# Shaping a nanobody against an Ideonella helix-hairpin-helix protein

Our target is a helix-hairpin-helix domain-containing protein from Ideonella.

Target sequence: MKRRHWLVGCLACPVALCAAEATLEVNQANQAELEMLPGVGPALSEAILAERRRGGPFPDWRALQRRVKGLGPATARRLSQAGLRVNGVAY

Starting nanobody, numbered sequentially along the chain: EVQLVESGGGLVQAGGSLRLSCVASGIGANIDYMAWYRQPPGNERDWVATIEDDATLYADSVKGRFTVSRDNAKNTLYLQMNSLEPEDTATYYCWDIEKKIWGQGTLVTVSS

A model of the two together, with the target as the first chain:
Amino acid sequence: MKRRHWLVGCLACPVALCAAEATLEVNQANQAELEMLPGVGPALSEAILAERRRGGPFPDWRALQRRVKGLGPATARRLSQAGLRVNGVAY
Amino acid sequence: EVQLVESGGGLVQAGGSLRLSCVASGIGANIDYMAWYRQPPGNERDWVATIEDDATLYADSVKGRFTVSRDNAKNTLYLQMNSLEPEDTATYYCWDIEKKIWGQGTLVTVSS
């Protein structure tokens, strides 16, 4: 009886997800994921998504901050500390 | 008023190469924050590549085959397209991200 994936998967899944989900990639995030970040409401999340659609993915943090209003240095630092990444790179 | 004019499109056989140009002209023209898009026949415009200052990104479908670059002295953005495939057939547009201006487009047709 070695087909008990549900027991092992359930235990590993919650722990692995908590450990593995320390970061969020801005170029792949959806609106709900962005809004889970501290200080990110609908206005900011919608602005990020709109700029990503219109100008394509953000190549770095400078591009993100340039294209999206409201992402000053303090906000960028806070979001990066909460796990936000641009192409895997922290602020 | 800033204008963007693409050129360099044409008919090419699969496996071939083309170099597209996008010239920015007018008062305040620059090419600091630019992207390439393409519109395949009967489809919506798809993002191809971005160049913002010295940072570049490419769509997965073109990575390794296409290269974006620019010549600031000529206010000209380039897209070097190598190893072209029939799926690359589209009208190619340059896009000024900051000024929100589209070029007129240049048609690329890749025959098999």

All the structures and binding effects we discuss are computed predictions, not experimental findings.

## Step 1: D53->N/L57->G

Once D53->N/L57->G is in place, the binder is predicted to hold the target more loosely. In the binder's CDR2 loop, D53 forms salt bridges with target R62 and R66, while L57 rests on target P57 and P59. Asparagine has no charge and glycine no side chain, and the variant finds no reliable pose. Either loss could matter, and we keep the starting design.

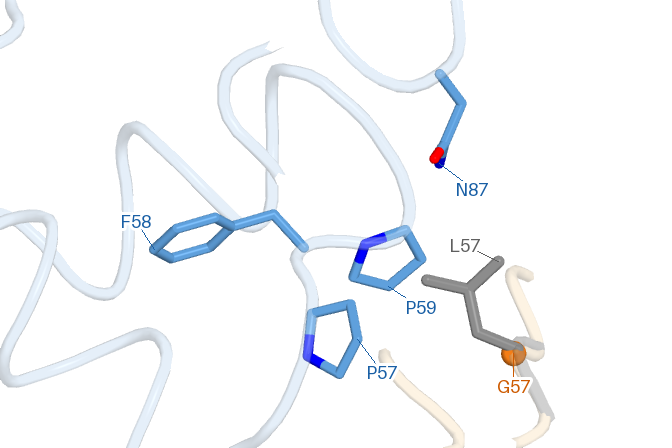
L57->G overlaid on the earlier pose, with the old side chain gray, the new residue orange, and target P57, F58, P59 and N87 blue. Each close-up shows one of several predicted models, with close polar atoms joined by dashes; only those that persist from model to model count as bonds in the text.

## Step 2: Y33->L

With Y33->L, the binder is expected to bind less tightly. Y33, in CDR1, lies against target R66; with leucine, the binder's placement becomes uncertain. A flat aromatic ring probably suits arginine better than a branched aliphatic group does.

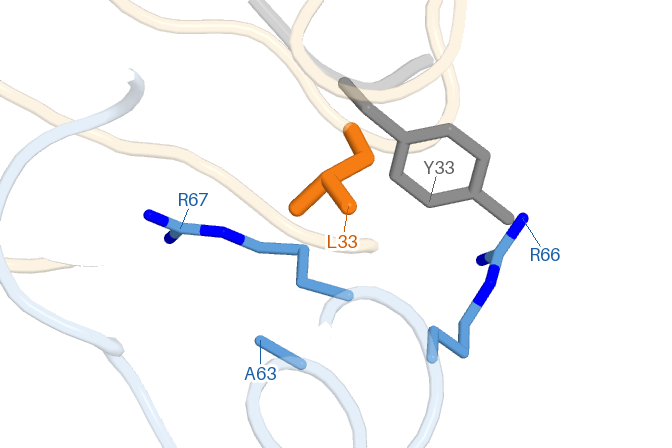
Y33->L beside target A63, R66 and R67.

## Step 3: L57->E/K100->N

If we apply L57->E/K100->N, predicted binding goes down. Glutamate puts a charge where leucine meets the target's prolines. In CDR3, asparagine replaces a lysine that touches target R54 despite their like charges. No dependable pose emerges, so the contacts cannot separate these effects.

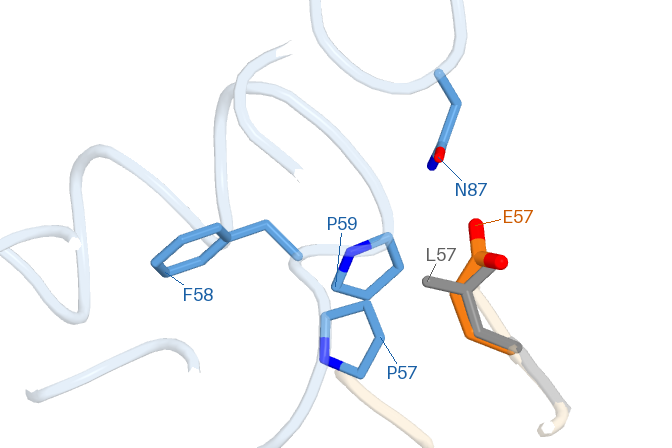
L57->E overlaid on the earlier pose, near target P57, F58, P59 and N87.

## Step 4: N30->S/E98->D

Now consider N30->S/E98->D: it greatly improves predicted affinity. Binder position 30, in CDR1, has no stable contact before or after. In CDR3, E98 has none either, but the shorter D98 forms a salt bridge with target R66. Meanwhile, binder D53 gives up its bridge to that arginine, and binder W95 stops packing against target R54.

The new bridge is a plausible source of the gain, although the replacements arrive together. We carry both forward in the best design so far.

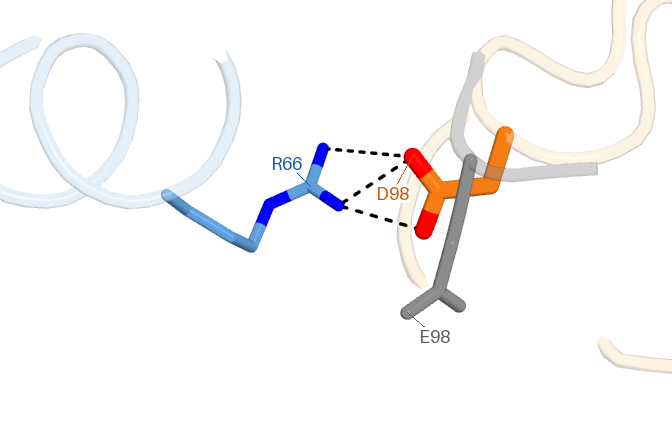
E98->D beside target R66.

## Step 5: L57->T/D98->Q

In the modelled complex, L57->T/D98->Q is a strongly affinity-reducing change. Binder L57 now touches target N87 as well as P57 and P59, and threonine is smaller and more polar. Glutamine removes the charge that pairs with target R66. Both may contribute, and the variant cannot be placed with confidence.

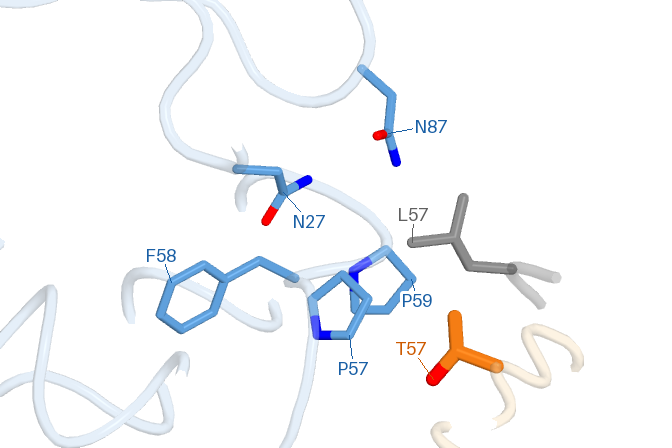
L57->T among target N27, P57, F58, P59 and N87.

## Step 6: D53->E

Once D53->E is made, the binder is predicted to bind more loosely. Both acids form a salt bridge with target R62, so the contacts do not explain the decline. We stay with aspartate.

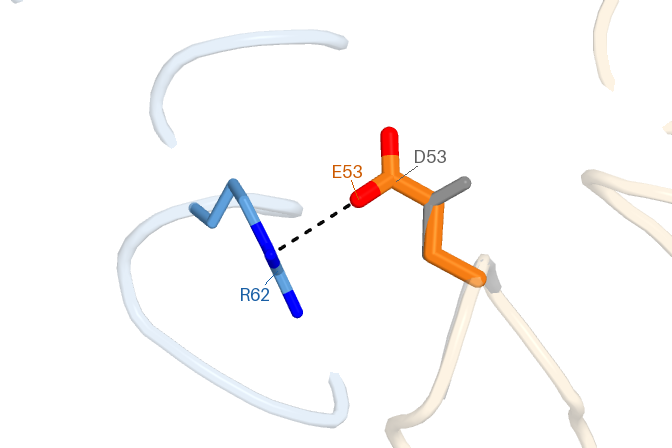
D53->E beside target R62.

## Step 7: D98->K/K100->N

With D98->K/K100->N, the binder is expected to bind far less tightly. Asparagine removes a positive charge near target R54, but lysine introduces one where aspartate pairs with target R66. Repulsion there is a reasonable guess, though we have no trustworthy pose to inspect.

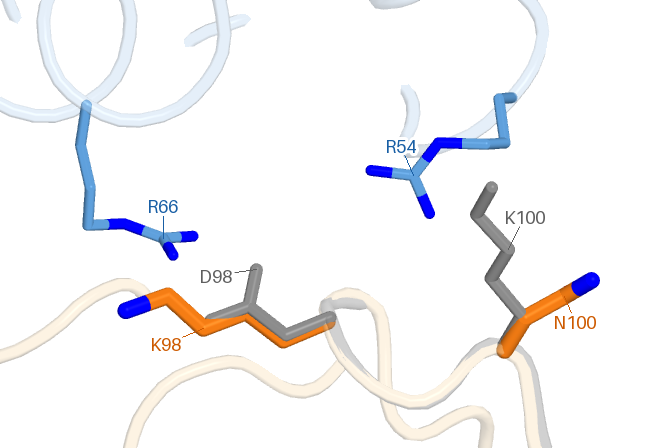
D98->K/K100->N overlaid on the earlier pose, with target R54 and R66.

## Step 8: L57->V/D98->K

If we apply L57->V/D98->K, predicted binding drops sharply. We again reverse the charge facing target R66, this time also shortening the side chain against the target's prolines. The binding geometry is unresolved, and we cannot tell what valine would do alone.

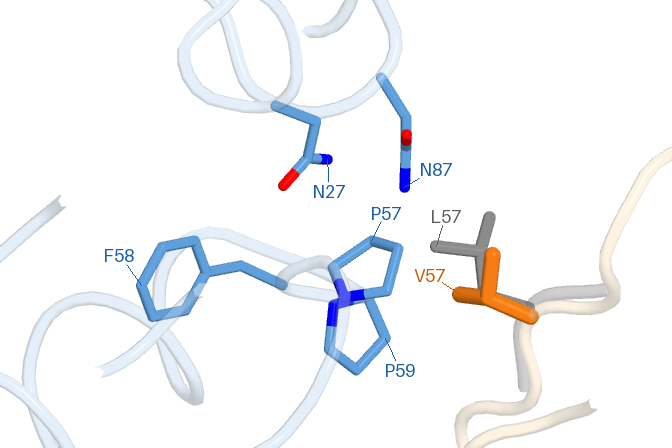
L57->V near target P57, P59 and N87.

## Step 9: L57->E

Now take L57->E alone: it greatly weakens predicted affinity. Leucine's packing against target P57, P59 and N87 gives way to an uncertain pose. Proline rings offer a largely nonpolar surface, so glutamate would probably shed water there with little in return.

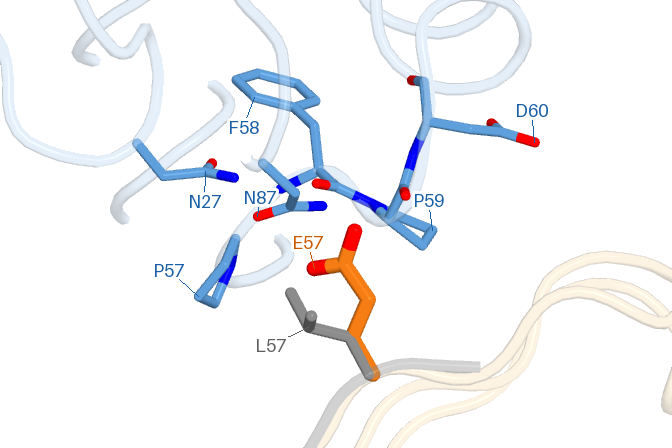
L57->E overlaid on the earlier pose, near target P57, P59, D60 and N87.

## Step 10: W95->V

For the modelled complex, W95->V is a change that cuts affinity severely. W95, in CDR3, makes a hydrogen bond to the backbone of target R54, whereas valine makes no lasting contact. It presumably lacks the reach, and its side chain cannot hydrogen-bond.

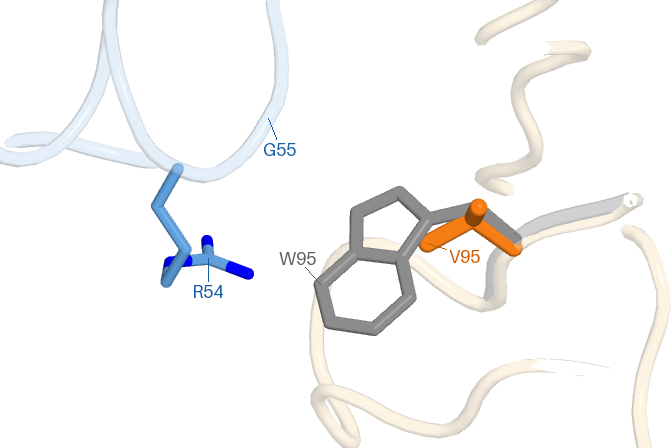
W95->V beside target R54 and G55.

## Step 11: L57->F

Once L57->F is in place, the binder is predicted to hold on much more loosely. Phenylalanine is hydrophobic too, yet the variant has no well-defined pose. So we can infer that the patch formed by target P57, P59 and N87 selects for shape as well, and that a rigid ring fits it less well than leucine.

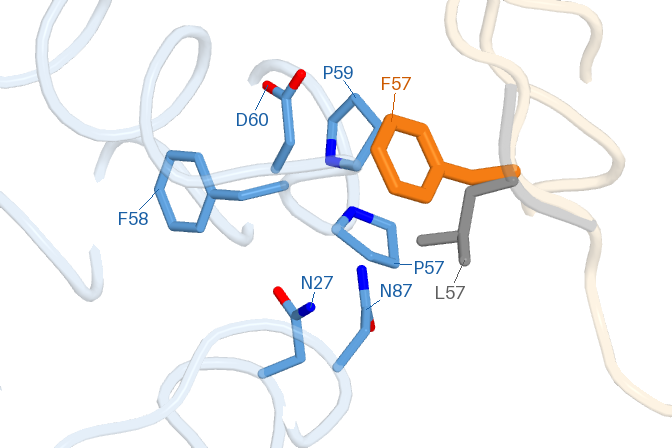
L57->F overlaid on the earlier pose, near target P57, P59, D60 and N87.

## Step 12: K99->R/K100->N

With K99->R/K100->N, the binder is expected to bind more tightly. Binder position 99, in CDR3, has no persistent contact either way. K100 sits against target R54, and N100 lets that contact go. Nearby, binder W95 trades its hydrogen bond to the R54 backbone for packing against target G55.

Relief of charge repulsion may explain the gain, although K100->N is never tested alone. On that reading, its partners in steps 3 and 7 outweigh any benefit. Both replacements join the best design so far.

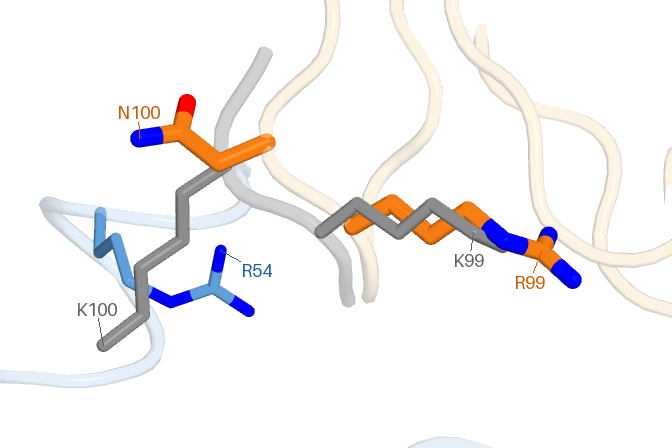
K99->R/K100->N with target R54.

## Step 13: E52->Y/D98->Q

If we apply E52->Y/D98->Q, computed binding falls steeply. E52, in CDR2, bridges to target R66 and R67 and touches target P59 and A63, while binder D98 also pairs with R66. Both new residues are neutral, and no convincing pose remains. Lost charge pairing is a likely cause, perhaps along with tyrosine's bulk.

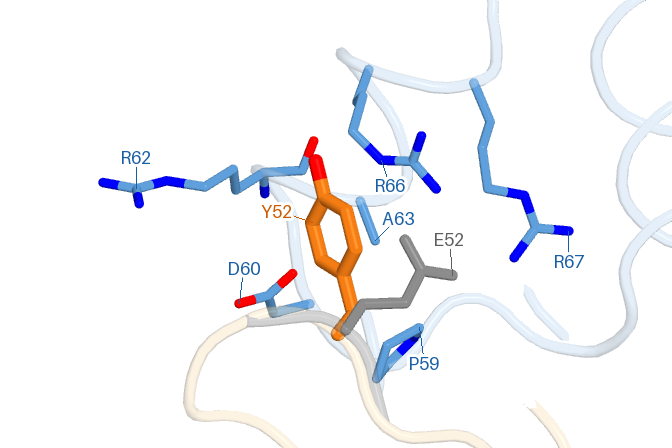
E52->Y overlaid on the earlier pose, near target P59, A63, R66 and R67.

## Step 14: Y33->D/D53->T

Now consider Y33->D/D53->T: it greatly weakens predicted affinity. We remove the ring against target R66 and the acid paired with target R62, and the binder's position becomes unclear. You might expect a new aspartate to suit an arginine-rich surface, but here it apparently cannot make up for what is removed.

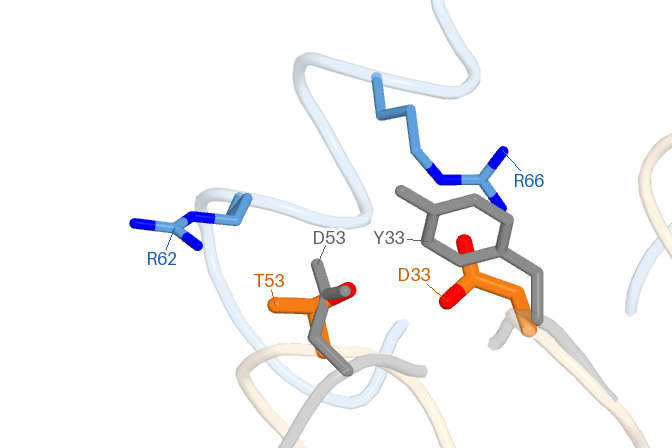
Y33->D/D53->T overlaid on the earlier pose, with target R62 and R66.

## Step 15: T50->I/D98->N

In the modelled complex, T50->I/D98->N is a strongly affinity-reducing change. T50, in CDR2, lies against target P59, where isoleucine adds bulk. Asparagine keeps roughly the shape of binder D98 but cannot form its salt bridge with target R66. Without a reliable pose, crowding and lost charge both remain possible.

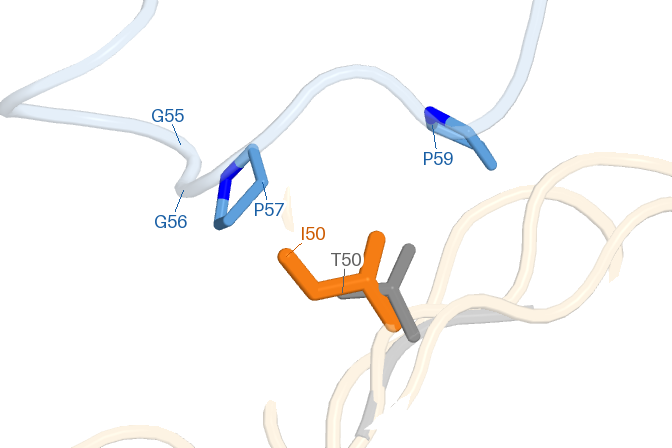
T50->I overlaid on the earlier pose, near target G55, G56, P57 and P59.

## Step 16: W95->Y

Once W95->Y is made, the binder is predicted to grip the target more tightly. Tryptophan at this point only leans on target G55. Tyrosine hydrogen-bonds to both the backbone and the side chain of target R54, and binder I97 gains packing against target R67. The ring probably supplies the reach that valine lacks, with a hydroxyl well placed for bonding. This becomes the best design so far.

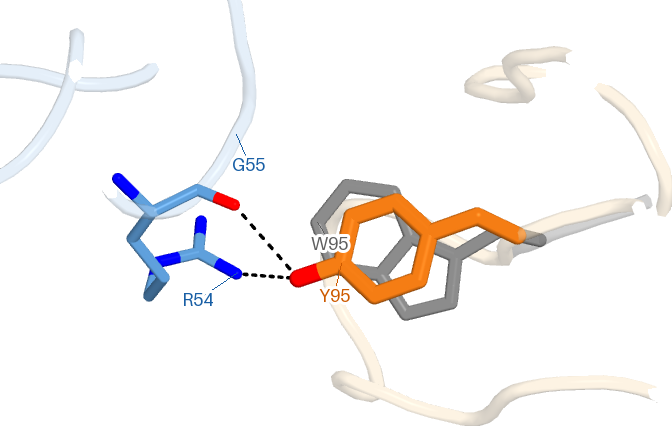
W95->Y beside target R54 and G55.

## Step 17: Y95->W/D98->E

With Y95->W/D98->E, the binder is expected to bind far less tightly. Tryptophan lies against target R54 and G55 without tyrosine's hydrogen bonds. Glutamate keeps the salt bridge to target R66, and binder E52 gains a contact with target A63.

Undoing step 16 plausibly explains part of the drop. Its size hints that the longer acid costs something too, though the contacts do not show why. We keep neither replacement.

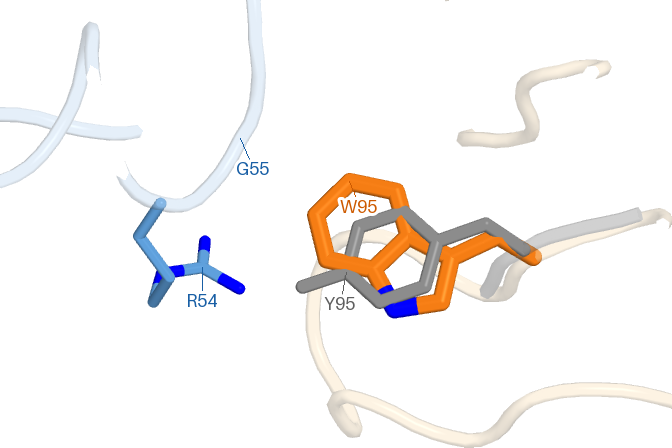
Y95->W beside target R54 and G55.

## The resulting design

The best design overall comes from step 16. It carries N30->S/W95->Y/E98->D/K99->R/K100->N, has a confidently modelled interface, and is predicted to bind far better than the start.

Final sequence: EVQLVESGGGLVQAGGSLRLSCVASGIGASIDYMAWYRQPPGNERDWVATIEDDATLYADSVKGRFTVSRDNAKNTLYLQMNSLEPEDTATYYCYDIDRNIWGQGTLVTVSS

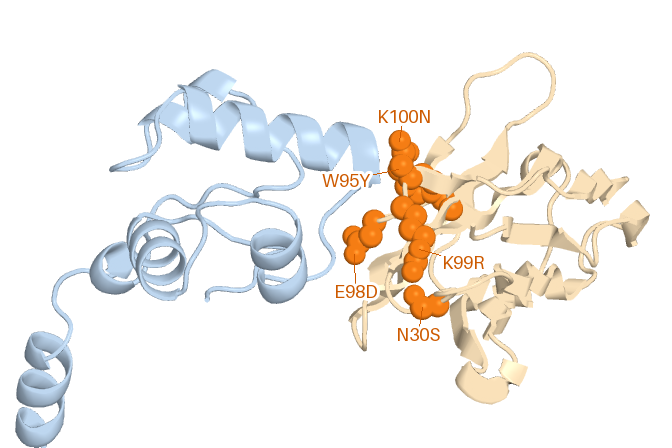
The whole final complex, with the target pale blue, the binder pale orange, and side chains that differ from the start as orange spheres.

## What this target wants

So what do the predictions favor? First, they favor acids facing the target's helical arginines: binder E52 for R66 and R67, D53 for R62, and D98 for R66. Aspartate does better than glutamate at position 53, and probably at 98. Every variant that neutralizes or reverses one of these charges fares worse, though always alongside another replacement.

Second, they favor close packing on the target's P57 and P59 loop, supplied by binder W47, T50, A55 and L57. Keep leucine at binder position 57 and avoid glutamate or phenylalanine; smaller residues there also lose, but are tested only in pairs.

Third, they favor tyrosines on the binder: Y33 to lie against target R66, and Y95 to hydrogen-bond with target R54, which the backbone of binder I97 also holds. Avoid leucine at 33 and valine at 95. More tentatively, the predictions favor a neutral residue at binder position 100, keeping positive charge away from target R54.